The target is a VapC family toxin from a type II toxin-antitoxin system of Actinomycetota.

Target sequence: MRLLVDTQVLIWEVLDPARLSPAASAAIDREIEDQEPLGVSAFSLVEIAYAVEKASNPMTSLDRDRILLLLRDAEAPFEVLPVDMAVAAQVGRVPRSANADPGDRIIVATVEVHGLGLISADRKIPGMTKQEVIW

Starting binder, a 72-residue minibinder: SMTPEEKLRALMRDFIAKQRPRRGGDIDLNTGTFTEGEFFSFGRLARKLAREENLTPEELAAMVERVVAENQ

Computed backbone of the complex, before any changes:
């Protein structure tokens, strides 16, 4: 495992991969070719659950269920990483973004603990970590 | 030189070979069909090939259908 995808990249990869940047798409291609699983934080599943509950959000329960189906398939290119003690303890060492999004800090803490690069379109994340951020 | 379809056929054979150890070594145990996760991964690699070969989505879909049918 060399890369983690954030929640938005996971959603786009499964539901609308044309939304990925050329660099993000190429990075995912390389991981699949090399048989390296893409890391996904368990917190991303929480964020997807919240997104489905928002009345203004276009994501449906069917969209969520498709993502969950793939995350449970051992033959799919994803591996879910827990928000365990090591990740939780690392969150406090991650600088807060200007908009104070706790989800961003959890994702960054996860990549730092596991020594991963991150695929993310969020422009605030590169300033929060020394890990490679691809977009 | 290989045609795009020959390249796709080789891509599928390589993909299946890499999956074999994870599934007990025989793809025919699952009637020679891909799981949803396998289709997801193979589909991404096939789309990369299509971009490299300048194939339309329709041309790729027809090629994938033929190549998948050959392995059933």
């Amino acid at each position: 495992m060399r890369l983690l995808v954030d929640t938005q990249v996971l959603i786009w990869e499964v539901l609308d991969p044309a939304r990925l940047s050329p660099a993000a798409s190429a990075a995912i291609d390389r991981e699949i070719e090399d048989q390296e699983p893409l890391g996904v934080s368990a917190f991303s599943l929480v964020e997807i659950a919240y997104a489905v509950e928002k009345a203004s959000n276009p994501m449906t329960s069917l969209d969520r269920d498709r993502i969950l189906l793939l995350l449970r398939d051992a033959e799919a290119p994803f591996e879910v990483l827990p928000v365990d003690m090591a990740v939780a303890a690392q969150v406090g060492r991650v600088p807060r973004s200007a908009n104070a999004d706790p989800g961003d800090r959890i994702i960054v803490a996860t990549v730092e603990v596991h020594g991963l690069g991150l695929i993310s379109a969020d422009r605030k994340i590169p300033g929060m970590t020394k890990q490679e951020v691809i977009w | 030189s290989m045609t795009p379809e020959e390249k796709l056929r080789a891509l599928m054979r390589d993909f299946i070979a890499k999956q074999r150890p994870r599934r007990g070594g025989d793809i025919d145990l699952n009637t020679g069909t891909f799981t949803e996760g396998e289709f997801f991964s193979f589909g991404r690699l096939a789309r990369k090939l299509a971009r490299e070969e300048n194939l339309t989505p329709e041309e790729l879909a027809a090629m994938v259908e033929r190549v998948v049918a050959e392995n059933q």

The site on the target is acidic. Its helices present Glu13, Asp29 and Glu33 alongside nonpolar Ile28, Ile32 and Leu70, while its loops contribute Gln35, Asp73, Glu75 and Pro77. The binder meets it with its first two helices and the loop between them. Every structure and binding change here is computed, and none is measured.

What is the predicted verdict on Phe40→His: tighter, looser or the same? Far tighter. In the binder's second helix, Phe40 lies against the target's Glu13, Val14, Leu70, Pro77 and Phe78. Histidine gives up Val14 and Phe78 but hydrogen-bonds to Glu13, and binder Thr35 gains contact with Glu75. A polar ring probably suits a pocket containing a carboxylate. This design becomes the baseline.

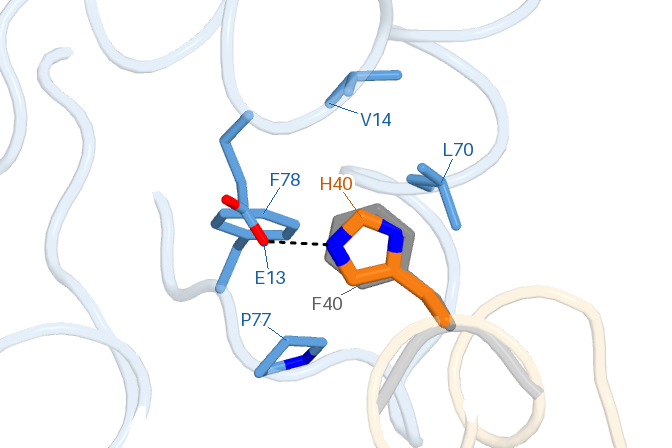
Phe40→His beside target Glu13, Val14, Leu70, Pro77 and Phe78, with the old side chain gray, the new one orange and the target's residues blue. In every panel, a dashed line is a polar contact in that particular model; a bond that most other predictions lack is treated as absent in the text.

Does Gln19→Arg/Arg22→Lys make the modelled binder stickier? No, less sticky. Both positions lie in the first helix. Gln19 hydrogen-bonds to the side chain and backbone of target Glu75, whereas Arg19 finds no lasting partner, and binder Thr35 also loses Glu75. Position 22 now makes no stable contact with either side chain.

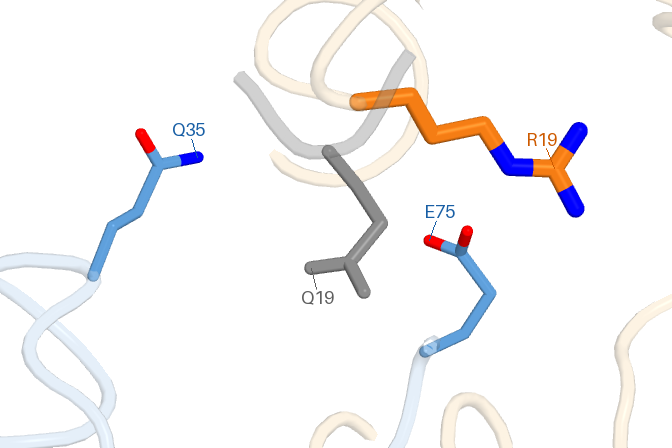
Gln19→Arg near target Gln35 and Glu75.

Is the predicted effect of Gln19→Ser/Gly37→Ala on affinity positive, negative or null? Strongly negative, and the binder can no longer be placed reliably. In the baseline, Gly37, early in the second helix, hydrogen-bonds through its backbone to target Asp73. A methyl group may crowd that close approach, though serine may also be too short to replace Gln19's bonds.

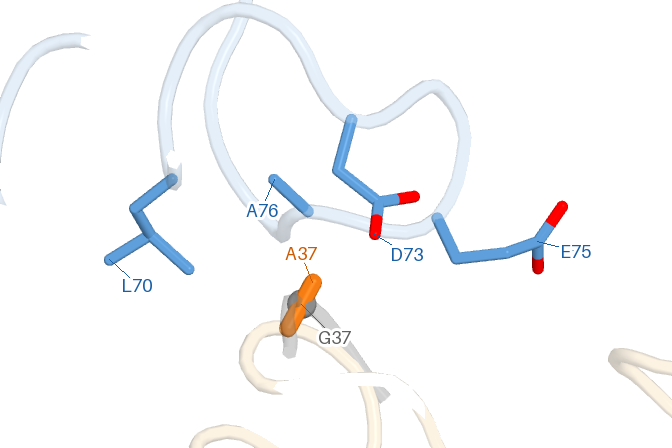
Gly37→Ala near target Leu70, Asp73, Glu75 and Ala76.

Is it correct that Pro21→Val/Arg44→Lys outperforms the baseline in predicted binding? No, it falls far short. Lysine keeps Arg44's salt bridges to target Glu13 and Asp29 but loses its hydrogen bonds to Ser25. Arginine's broad guanidinium can serve more partners at once, a plausible explanation, although the first-helix valine, which has no persistent target contact, may contribute.

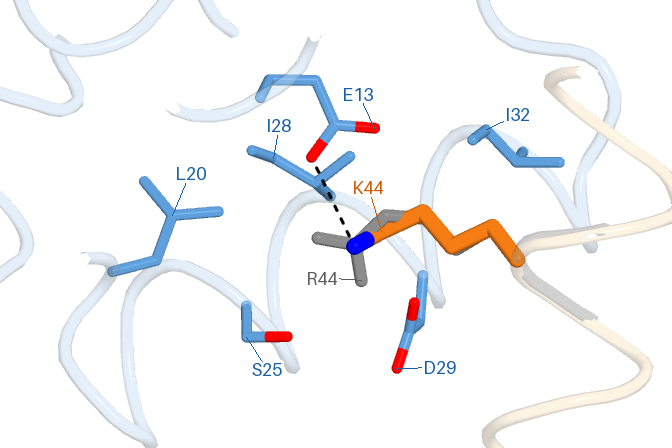
Arg44→Lys among target Glu13, Ser25, Ile28, Asp29 and Ile32.

Should we expect tighter or looser binding after Leu45→Gln/Lys48→Arg? Much looser, with no trustworthy placement of the binder. Along the second helix, Leu45 rests on target Ile32 and Glu33, and Lys48 forms a salt bridge with Glu33. A polar amide may cover Ile32 poorly, or arginine may fit badly; the trial cannot separate them.

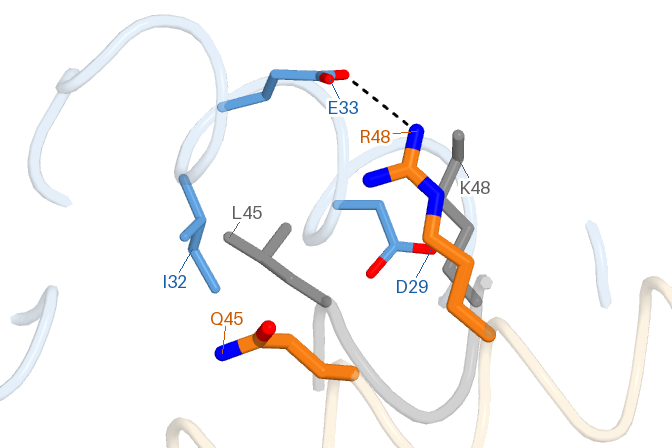
Leu45→Gln/Lys48→Arg beside target Asp29, Ile32 and Glu33.

How does the model judge Glu36→Leu/Leu45→Met? Looser. At the start of the second helix, position 36 trades contact with target Leu69 for a backbone hydrogen bond to Asp73. Met45 keeps Ile32 but loses Glu33, and binder Thr35 leaves Glu75. The thinner packing may explain the decline.

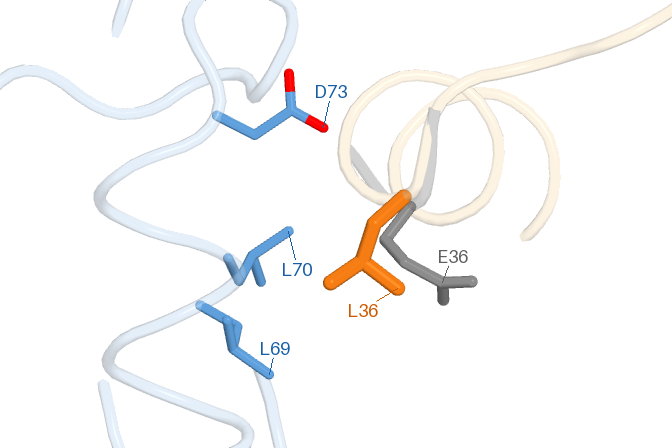
Glu36→Leu near target Leu69, Leu70 and Asp73.

Is the binder predicted to be stickier with Gln19→Arg/Gly37→Ser? No, far less sticky, and its position becomes uncertain. Both trials that give position 37 a side chain end this way, suggesting little room beside target Asp73. Each also removes Gln19, however, so glycine's role remains an inference.

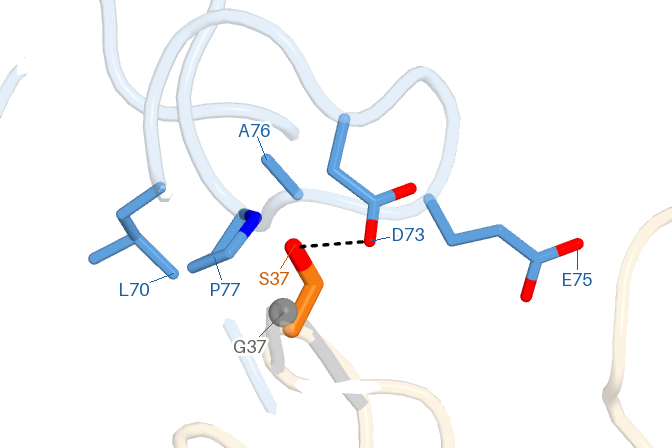
Gly37→Ser near target Leu70, Asp73, Glu75, Ala76 and Pro77.

What sign does the computed effect of Arg22→Lys/Phe39→Trp on affinity take? Positive. Lys22 only grazes target Gln35 and Glu75, and second-helix position 39 has no regular target contact before or after. The contacts do not explain the gain, and both substitutions enter the baseline. In this model, Gln19 only brushes Gln35 and Glu75, and Glu36 bonds to Asp73 through its backbone.

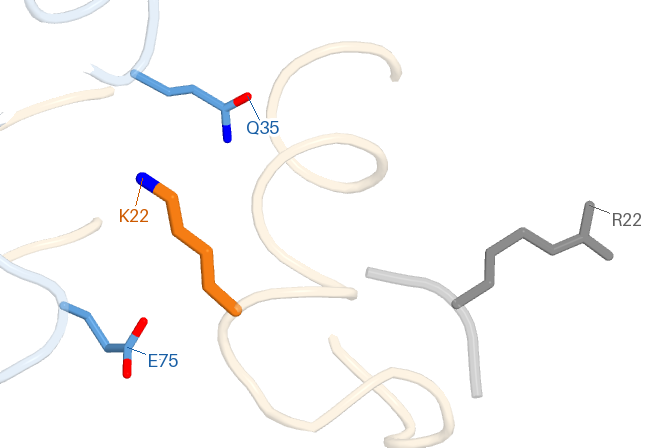
Arg22→Lys near target Gln35 and Glu75, with the old binder superimposed on the new pose.

Would we be correct to expect Lys22→Ile/Arg51→Lys to outbind the baseline? No, it underperforms. Ile22 loses lysine's faint contacts, and binder Arg23 comes away from Glu75. Farther along the second helix, Lys51 fails to keep Arg51's salt bridge to target Asp29, perhaps because lysine has less reach.

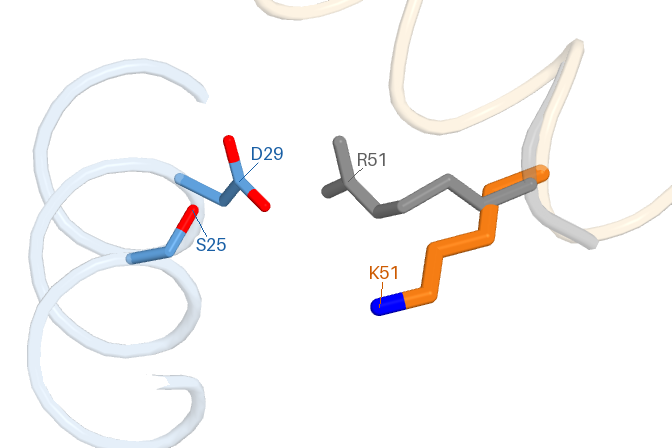
Arg51→Lys near target Ser25 and Asp29.

Is modelled binding tighter or looser after Gln19→Arg/Glu36→Ile? Looser. Ile36 keeps the backbone bond and nestles against target Leu69, Leu70 and Asp73, a reasonable setting for a nonpolar group. But Arg19 settles on no partner, and binder Thr35 loses Glu75.

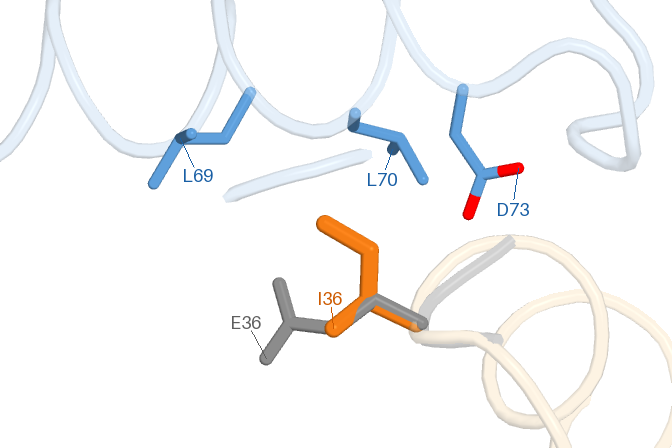
Glu36→Ile against target Leu69, Leu70 and Asp73.

What verdict does the prediction give Gly32→Ser/Glu36→Ile? Looser. Ile36 makes the same added contacts, while position 32, in the binder's loop, holds no contact with the target as either residue. The contacts offer no reason for the loss.

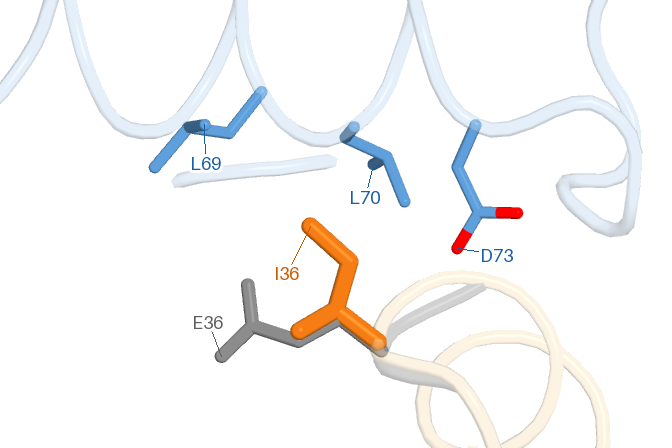
Glu36→Ile beside target Leu69, Leu70 and Asp73.

Does Gln19→Arg alone make for a stickier binder in the model? No, a less sticky one. Glutamine's light touch on target Gln35 and Glu75 disappears, as does binder Arg23's contact with Glu75. A positive charge near an acid apparently needs the geometry to pair with it.

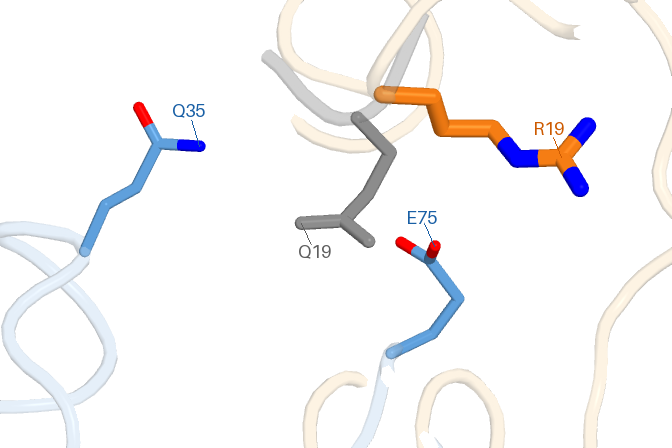
Gln19→Arg with target Gln35 and Glu75.

Is the expected effect of Glu36→Ile alone positive, negative or null? Essentially null. Isoleucine again covers target Leu69, Leu70 and Asp73, and binder Thr35 gains packing against Asp73, so more contact need not raise predicted affinity. This points to Arg19 and Ser32 as the likelier liabilities in the earlier pairs.

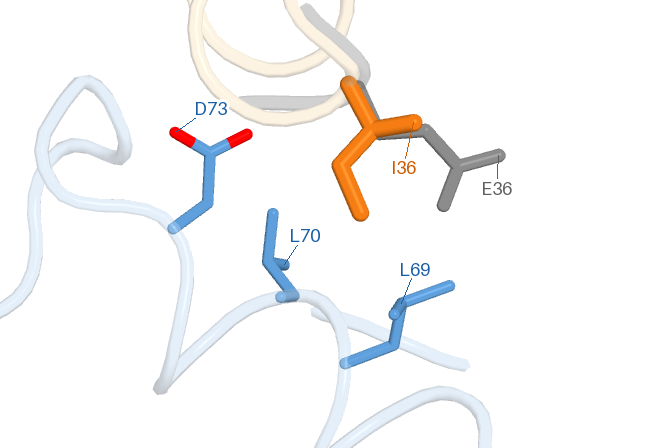
Glu36→Ile alongside target Leu69, Leu70 and Asp73.

Is it correct to say Glu36→Gln beats the baseline in computed binding? No, they are on par. The hydrogen bond to target Asp73 survives loss of the charge. It comes from the backbone, which probably explains this position's tolerance. Glu36 stays.

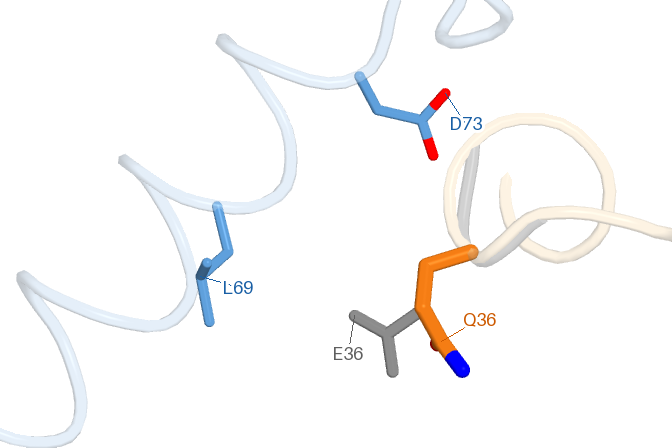
Glu36→Gln near target Leu69 and Asp73.

Does Gly32→Ser alone tighten or loosen predicted binding? It loosens it. Neither residue engages the target, so any cause is probably indirect. Glycine permits backbone angles that other residues resist, and the loop may need them.

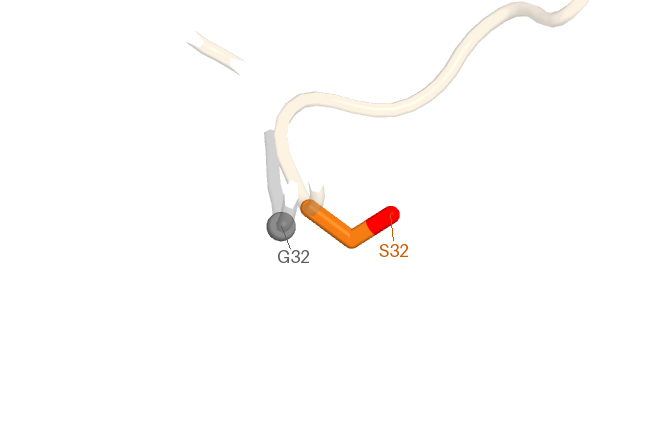
Gly32→Ser, with no target residue close enough to draw.

Tighter, looser or the same: what is predicted for Gln19→Arg/Pro21→Ala? Tighter. Arg19 now hydrogen-bonds to target Gln35 and forms a salt bridge with Glu75. Binder Lys22 gains a bond to the backbone of Gln35, and Arg23 a salt bridge to Glu75. Ala21 has no target contact of its own, yet it is all that separates this design from Arg19 alone. Replacing proline may let the first helix aim its basic side chains better, although alanine is never tried by itself and the earlier valine accompanied a large loss. Both substitutions are kept.

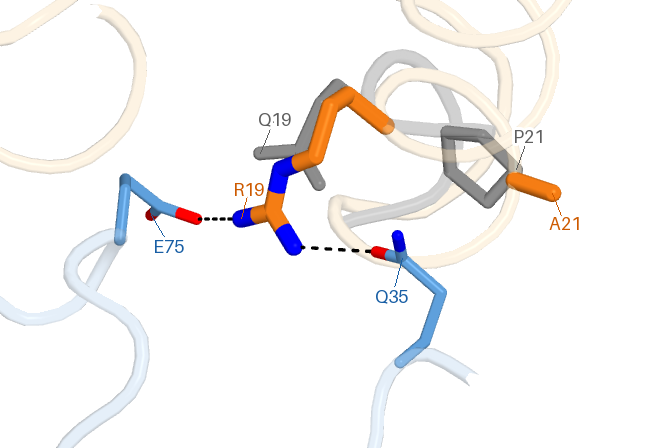
Gln19→Arg/Pro21→Ala near target Gln35 and Glu75.

This design is the best overall, with a confidently modelled interface and far better predicted binding than the start. It carries Gln19→Arg/Pro21→Ala/Arg22→Lys/Phe39→Trp/Phe40→His.

Final sequence: SMTPEEKLRALMRDFIAKRRAKRGGDIDLNTGTFTEGEWHSFGRLARKLAREENLTPEELAAMVERVVAENQ

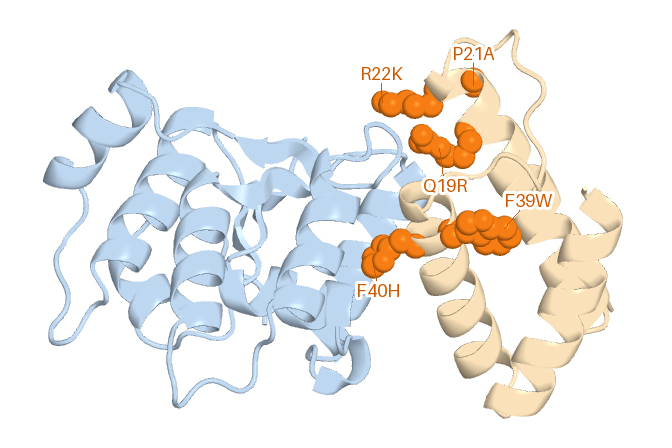
The whole final complex, target pale blue and binder pale orange, with side chains that differ from the start as orange spheres.

So what does this target want? The predictions favor well-placed hydrogen-bond donors and positive charges facing its acids. The clearest case is binder His40, a polar ring that bonds to target Glu13 while touching Leu70 and Pro77. Along the same helix, they favor keeping Arg44 for Glu13, Ser25 and Asp29, nonpolar Leu45 over Ile32, Lys48 for Glu33 and Arg51 for Asp29, though these were changed only in pairs. On the first helix, Lys18, Arg19, Lys22 and Arg23 engage target Glu33, Gln35 and Glu75. Binder Thr35 and the backbones of residues 36 and 37 hold target Asp73, and position 36 accepts glutamate, glutamine or isoleucine.

The predictions argue against serine at binder position 32, against Arg19 while Pro21 remains and, less directly, against a side chain at position 37 or lysine in place of Arg44 or Arg51.